Biochemist: The target is a DNA binding protein from an unclassified Caudoviricetes virus.

Target sequence: MSEQTPYPQNRRLADARDDILTVHEFLDWCESQDIVLATPDDRDRLVKISEDTVTLVERSFGIDSAAVEAERRAMLESLRRPA

Starting nanobody, numbered sequentially along the chain: EVQLVESGGGLVQPGGSLRLSCAASGSTFNTILKAWYRQAPGKGRELVAGIFRSGFINYADSVKGRFTISRDNAKNTLYLQMNSLRPEDTAVYYCAFRIVYPGSGRREAYWGQGTLVTVSS

Predicted complex (target, then binder):
């Protein structure tokens, strides 16, 4: 039952939850096999990614973790404030 | 916040059976892997069996056919049925849950305190 303005980043996260968790299962399996994510540096050497994998996966689903957090703060603020 | 408590360890004769339980409390909604590990004296911790959120199960070669992992999602409990126990199965057995916290950038592993299994004649 929705009474207010939608929170689009949290909605996108909720809709993609199962898919996101499935990708995390795969990455967890990769870790067990000593398989890592890497990108080339300026000299075409492969360097392990520095980005946190949770953030990376969410970004691949069009989800910005900072925006999710900002929406959560807005949700909490709307509950605290009397009408 | 997540707590795991193992039970069911003890002393058993070779060829015997034990059933381990792991009761979980706290927010476990986004668990991607539930697993049993063991650590024998003087050795590193090794995976025994794991069950992924998808239902895929992985066993260490040393326990295949003798151990069975299962879960009861309603009770938030993980089990390990250990049959045909051998002296080399002697170890502290640990329950572990790997949990993702979407939007928070966190992926955590939670461990129980361990339960001792001793297989000795």
């Amino acid at each position: 039952m929705s009474e207010q303005t939608p929170y689009p980043q949290n909605r996108r996260l909720a809709d993609a939850r199962d898919d996101i968790l499935t990708v995390h299962e795969f990455l967890d399996w990769c870790e067990s096999q000593d398989i890592v994510l890497a990108t080339p540096d300026d000299r075409d050497r492969l360097v392990k990614i520095s980005e946190d994998t949770v953030t990376l996966v969410e970004r691949s689903f069009g989800i910005d973790s900072a925006a999710v957090e900002a929406e959560r703060r807005a949700m909490l603020e709307s509950l605290r404030r009397p009408a | 916040e997540v707590q795991l408590v193992e039970s069911g360890g003890g002393l058993v004769q070779p060829g015997g059976s034990l059933r381990l339980s792991c009761a979980a409390s706290g927010s476990t909604f986004n668990t991607i892997l539930k697993a049993w590990y063991r650590q024998a004296p003087g050795k590193g911790r090794e995976l025994v069996a794991g069950i992924f959120r998808s239902g895929f199960i992985n066993y260490a070669d040393s326990v295949k056919g003798r151990f069975t992992i299962s879960r009861d999602n309603a009770k938030n409990t993980l089990y390990l049925q250990m049959n045909s126990l051998r002296p080399e199965d002697t170890a502290v057995y640990y329950c572990a849950f790997r949990i993702v916290y979407p939007g928070s950038g966190r992926r955590e592993a939670y461990w129980g305190q361990g339960t001792l299994v001793t297989v000795s004649s």

Structural biologist: All structures and effects on binding here come from computed models of the complex, not from measurement.

Biochemist: The first variant makes the nanobody substitutions R53Y, S54R, R98E and G103L. On the target side, R53 forms a salt bridge with D18, S54 hydrogen-bonds to E25, R98 pairs with D28, and the G103 backbone bonds to E58. What happens?

Structural biologist: Predicted affinity is lower than for the starting design, which remains the parent. The variant cannot be placed reliably, so its contacts are unknown. R98E would put an acid opposite target D28, a plausible cost, though any of the four could contribute.

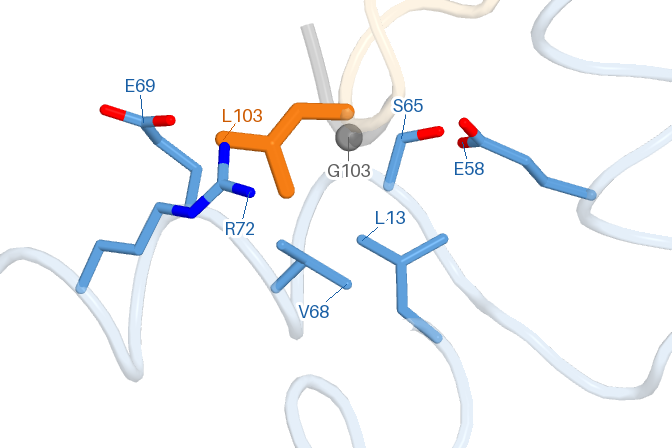
G103L near target E58 and R72, laid onto the earlier pose, with the old side chain gray, the new one orange and target residues blue. In every panel, a dashed line is a polar contact in that particular model; the text goes by what most predictions agree on, which may be fewer bonds.

Biochemist: What about R53Y with R106L? Besides pairing with target D18, R53 rests on L21 and sits near the like-charged R17. R106 only grazes target V54.

Structural biologist: Predicted affinity is essentially unchanged, and the parent stays. Y53 lies against target R17, D18 and L21, hydrogen-bonding to R17 and D18, while L106 remains peripheral. Relief of charge repulsion may offset the lost salt bridge.

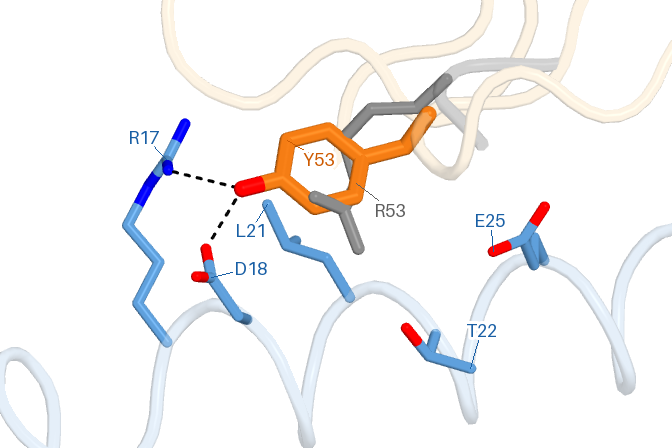
R53Y beside target R17, D18 and L21.

Biochemist: Next come I32L and R106P. I32, in CDR1, nestles among target L21, H24, E25 and D28, whereas R106 has little contact.

Structural biologist: The calculation disfavors this pair and finds no dependable binding mode. Moving the side chain's branch point could spoil the fit at 32, or proline could distort CDR3.

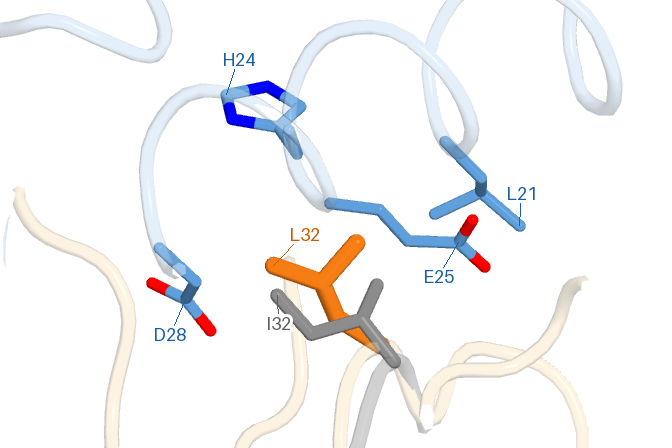
I32L among target L21, H24, E25 and D28.

Biochemist: And F29L with R107Y? F29 leans on target R17 and bonds to it through the backbone. R107 makes salt bridges with target D28 and E31.

Structural biologist: Predicted affinity is lower, with the docking left uncertain. Tyrosine cannot supply those salt bridges, but I can't separate that from the change at 29.

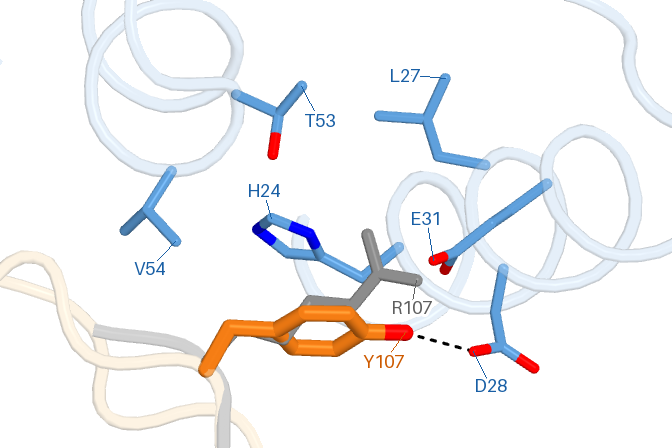
R107Y near target H24, D28 and E31.

Biochemist: Suppose R53K accompanies R98G. Those arginines pair with target D18 and D28, respectively.

Structural biologist: This variant is disfavored by the calculation, and its placement is unreliable. Lysine keeps the charge at 53, while glycine leaves nothing at 98 to meet target D28, so I suspect R98G more.

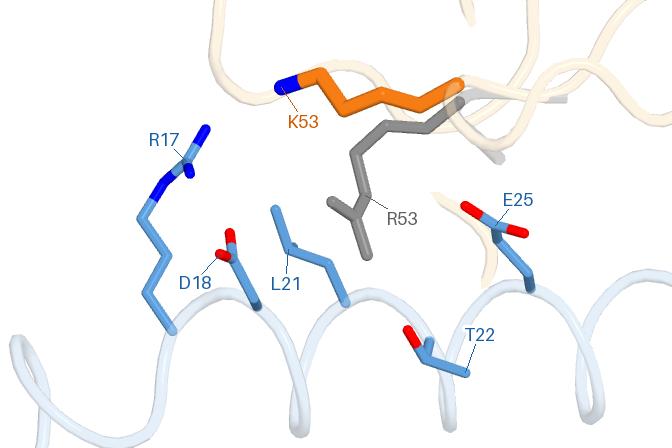
R53K near target R17, D18 and L21, laid onto the earlier pose.

Biochemist: How does N30L do alongside R98E? N30 hydrogen-bonds to target R17 and touches L21, and R98 is the partner of target D28.

Structural biologist: Predicted affinity drops, and no convincing complex emerges. Repulsion between E98 and target D28 is again a reasonable guess, although leucine's bulk at 30 may also matter.

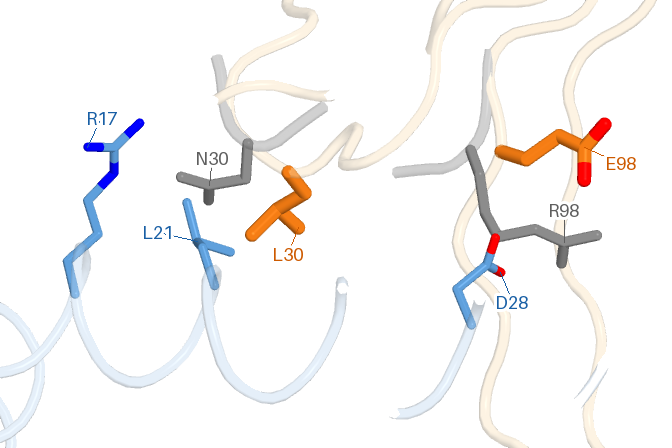
N30L and R98E near target R17, L21 and D28, laid onto the earlier pose.

Biochemist: Now take L33M, R53W, G103V and R107Y. L33 skims target D28, R53 pairs with D18, G103 bonds to E58, and R107 bridges to D28 and E31.

Structural biologist: The calculation disfavors the set without settling on an orientation. It removes positive charges facing acids and adds bulk at a CDR3 glycine, but no single cause stands out.

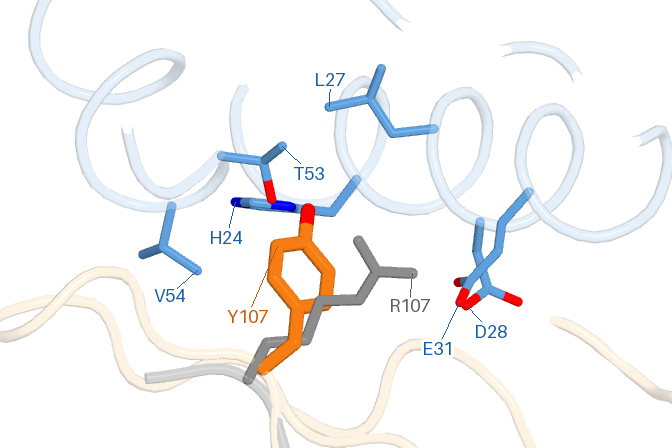
R107Y near target D28 and E31, laid onto the earlier pose.

Biochemist: What if the neighbors change together, as R106M and R107L? R106 is at the fringe by target V54, and R107 engages target D28 and E31.

Structural biologist: Predicted affinity is lower, and the geometry is unresolved. Since R106L was tolerated in an earlier pair, R107L is the likelier cause. Leucine may give up the salt bridges and offer nothing in return.

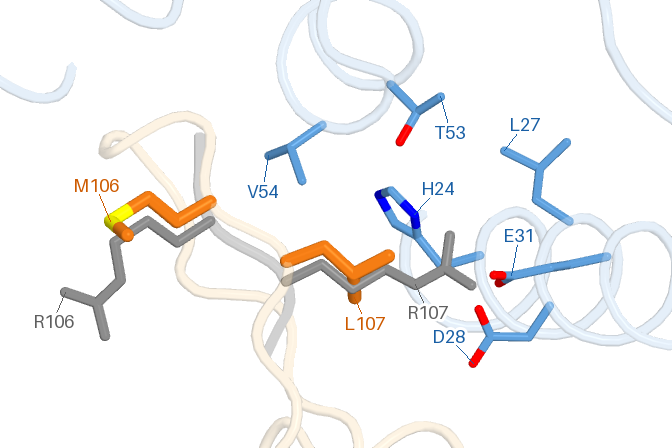
R107L and R106M near target D28, E31 and V54.

Biochemist: Another variant combines F29Y, Y101K, G103N and R107F. F29 contacts target R17, Y101 brushes V54, G103 bonds to E58, and R107 pairs with D28 and E31.

Structural biologist: It is disfavored by the calculation, with no trustworthy model of the interface. A large hydrophobic ring may suit those acids poorly, though the other substitutions cloud the reading. The starting design is still the parent.

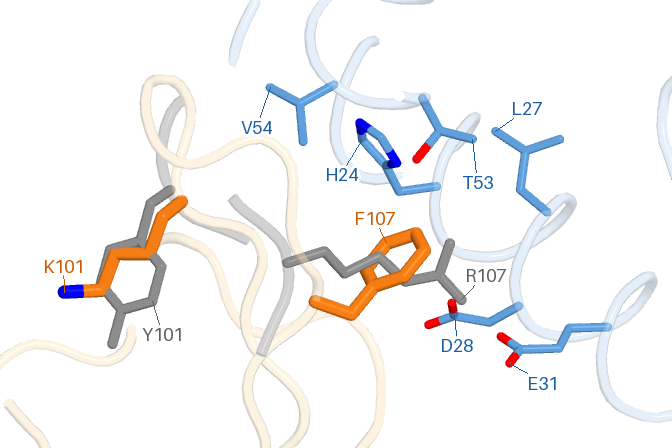
R107F and Y101K near target D28, E31 and V54.

Biochemist: What of R98K and G105R, both in CDR3? R98 has its salt bridge to target D28, and G105 lies loosely by target D52, V54 and T55.

Structural biologist: Predicted affinity is higher, and this becomes the parent. K98 keeps the salt bridge and also presses against target D28. R105 makes only glancing contacts, while nanobody S104 gains a hydrogen bond to target R72. Lysine may fit better, and extra positive charge may suit this acidic surface.

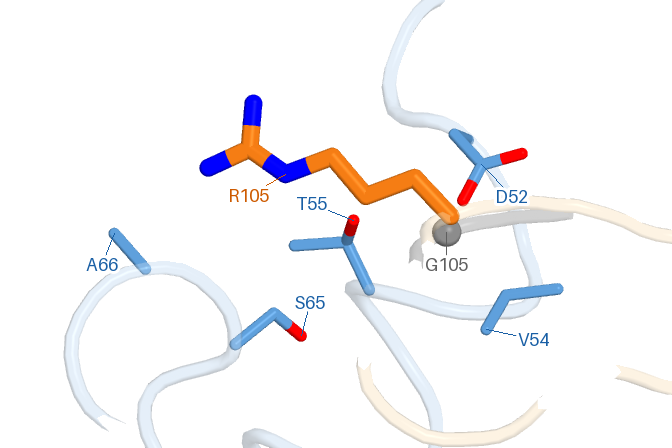
G105R near target D52, V54, T55 and A66.

Biochemist: On that parent, try F52G with R107P. F52, in CDR2, rests against target E25, and R107 still pairs with target D28 and E31.

Structural biologist: Predicted affinity is much higher, so both are carried forward. The nanobody shifts on the target: P107 lies against H24, R105 reaches L13, and the backbones of R53 and G103 bond to E25 and R72. G52 hardly meets the target, and some contacts go, including F29's hydrogen bond to target R17. The salt bridges from 107 are therefore dispensable in this setting. Removing a ring and stiffening CDR3 may allow a better seating, but neither substitution is tested alone.

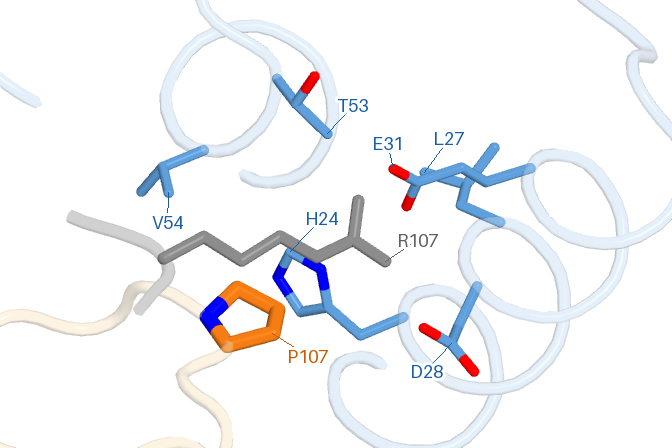
R107P near target H24, D28 and E31.

Biochemist: Then come F29T, F56Y, Y101P and P102S. F29 leans on target R17, F56 grazes W29, Y101 has no consistent partner, and the P102 backbone bonds to target R72.

Structural biologist: The calculation favors this variant, making it the new parent. T29 bonds to target R17 through its backbone, Y56 settles against target E25, and S102 keeps the bond to target R72. P101 has no lasting contact, so any benefit there probably comes through loop shape. The credit belongs to the group.

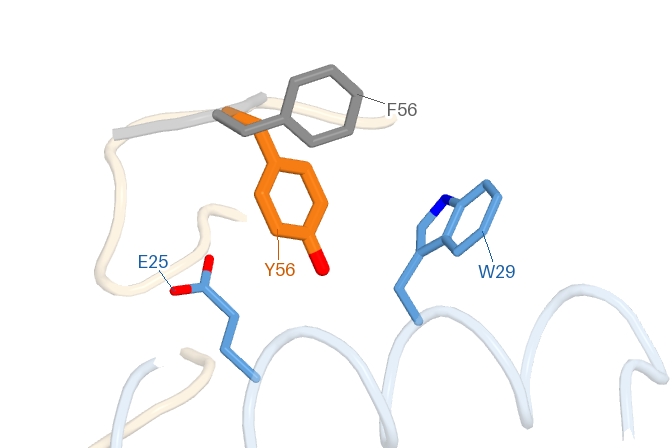
F56Y beside target E25 and W29.

Biochemist: How about I32L, S54P, Y56E and S102G? I32 contacts target L21, H24 and E25. S54 hydrogen-bonds to that same E25, Y56 lies against it, and S102 bonds to target R72.

Structural biologist: Predicted affinity is far lower, and no credible arrangement is found. The surroundings of target E25 probably suffer most, since proline lacks both serine's hydroxyl and its backbone NH, and E56 brings a like charge.

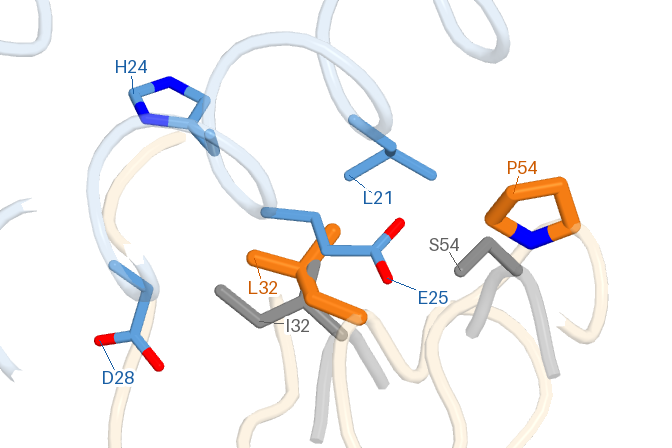
I32L and S54P near target L21, H24 and E25.

Biochemist: And S54G with V100T? S54 holds target E25 through both side chain and backbone, while V100 sits against target L21 and H24.

Structural biologist: The calculation strongly disfavors them. G54 retains only the backbone bond, and T100 makes just faint contact with target L21. Threonine is about valine's size but polar, so it likely suits that hydrophobic spot poorly. Either loss could matter.

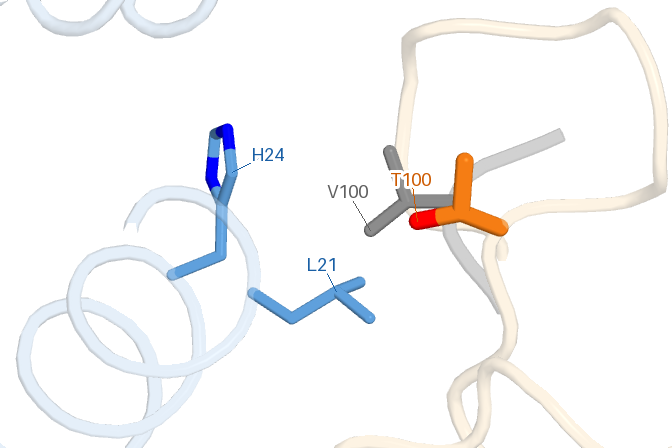
V100T beside target L21 and H24.

Biochemist: What do R53Q and S54D do? R53 pairs with target D18, touches L21 and bonds to T22 and E25. S54 also bonds to target E25.

Structural biologist: Predicted affinity falls sharply, and the model cannot position the nanobody with any certainty. Removing a positive charge and adding a negative one beside these target acids probably turns attraction into repulsion.

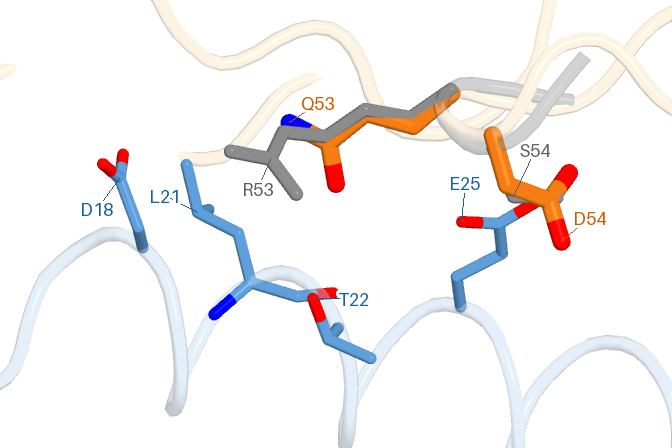
R53Q and S54D near target D18, T22 and E25, laid onto the earlier pose.

Biochemist: Consider I32M, S54G, S102Q and R106G. I32 lies against target L21, H24 and E25, S54 bonds to E25, and S102 to R72. In this parent, R106 pairs with target D52 and rests on V54.

Structural biologist: This set is heavily disfavored by the calculation, and its binding mode is unclear. The glycines strip away a hydroxyl and a charge that both served target acids, and methionine may fit poorly at 32. The parent stays.

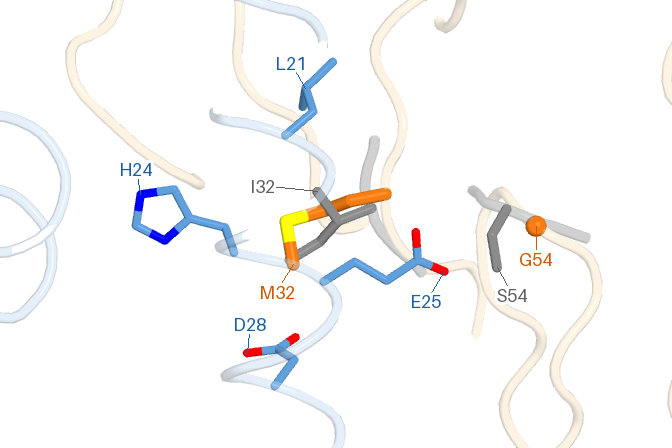
I32M and S54G near target L21, H24 and E25.

Biochemist: What about N30G, L33V, N58S and G103S? N30 bonds to target R17 and touches L21, L33 skims target D28, N58 has no regular partner, and the G103 backbone bonds to target R72.

Structural biologist: Predicted affinity is higher, and all four pass into the parent. G30, V33 and S58 make little or no contact, and S103 keeps the bond to target R72. Target R17 trades its bond with the T29 backbone for one with the V100 backbone, and no longer sits close to nanobody R53. Trimming position 30 may let R17 settle more comfortably, though that substitution isn't isolated.

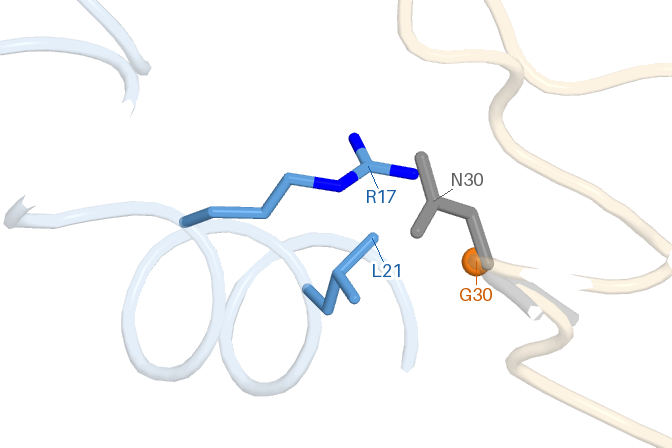
N30G beside target R17 and L21.

Biochemist: Next are V33K, P101Q, S102D and R105L. V33 and P101 only brush target D28 and R17, respectively, and S102 bonds to target R17 and R72. R105 pairs with target E58 and E69 and lies against L13 and V68, near the like-charged R72.

Structural biologist: Predicted affinity is much lower, even though K33 forms a salt bridge with target D28 and D102 forms one with target R17. L105 keeps only the contact with target L13, Q101 has no steady partner, and nanobody V100 loses its bond to target R17. The new charge pairs apparently fail to repay what arginine provided at 105, and losing proline may loosen the loop.

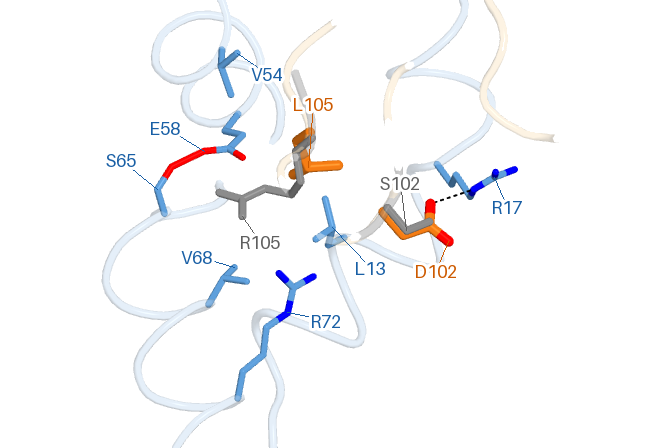
R105L and S102D near target L13, R17, E58 and R72.

Biochemist: And R53Y with S54P? R53 holds target D18 by a salt bridge and a bond to its backbone, and rests on L21. Both R53 and S54 hydrogen-bond to target E25.

Structural biologist: The calculation disfavors this variant by a wide margin. Y53 lies against target T22 and keeps its backbone bond to E25 but lets go of D18, while P54 loses its bonds to E25. R53Y was tolerated earlier, which points toward proline, although that was on a different parent.

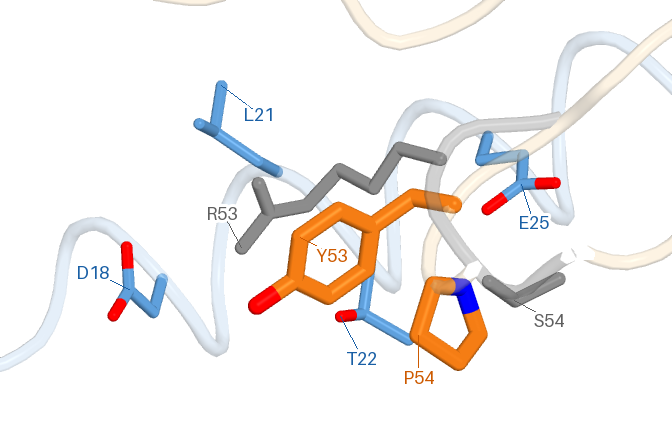
R53Y and S54P near target D18, T22 and E25.

Biochemist: Which design is best overall?

Structural biologist: The parent formed by adding N30G, L33V, N58S and G103S. It also carries R98K, G105R, F52G, R107P, F29T, F56Y, Y101P and P102S. Its interface is modelled with confidence, and its predicted affinity is far higher than at the start.

Its sequence: EVQLVESGGGLVQPGGSLRLSCAASGSTTGTIVKAWYRQAPGKGRELVAGIGRSGYISYADSVKGRFTISRDNAKNTLYLQMNSLRPEDTAVYYCAFKIVPSSSRRPEAYWGQGTLVTVSS

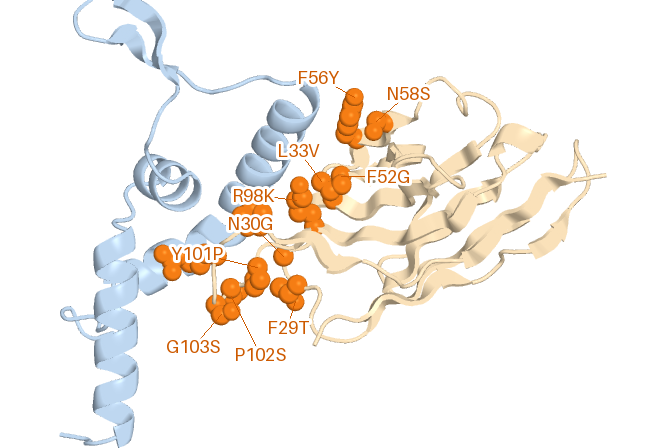
The whole final complex, with the target pale blue, the nanobody pale orange and side chains that differ from the start as orange spheres.

Biochemist: So what does this target want from a binder?

Structural biologist: The predictions favor a compact hydrophobic center surrounded by partners for the target's acids. Nanobody I32 and V100 cover target L21 and H24, with P107 also against H24. Positive side chains meet the acids: R53 with target D18, K98 with D28, R105 with E58 and E69, and R106 with D52. Serine at 54 holds target E25 through both hydroxyl and backbone. Small residues at 102 and 103 offer their backbones to target R72, while S102 and V100 bond to target R17. Glycine at 30 and 52 also features in favored variants.

The calculation disfavors variants that replace I32 or S54, make 100 polar, remove the positive charge at 98 or 105, put acids near target E25 or D28, or place large hydrophobic residues at 107. These substitutions all came in combinations, so each lesson is an inference. Extra salt bridges alone do not ensure higher predicted affinity, and how the loops sit on the target seems to matter as much.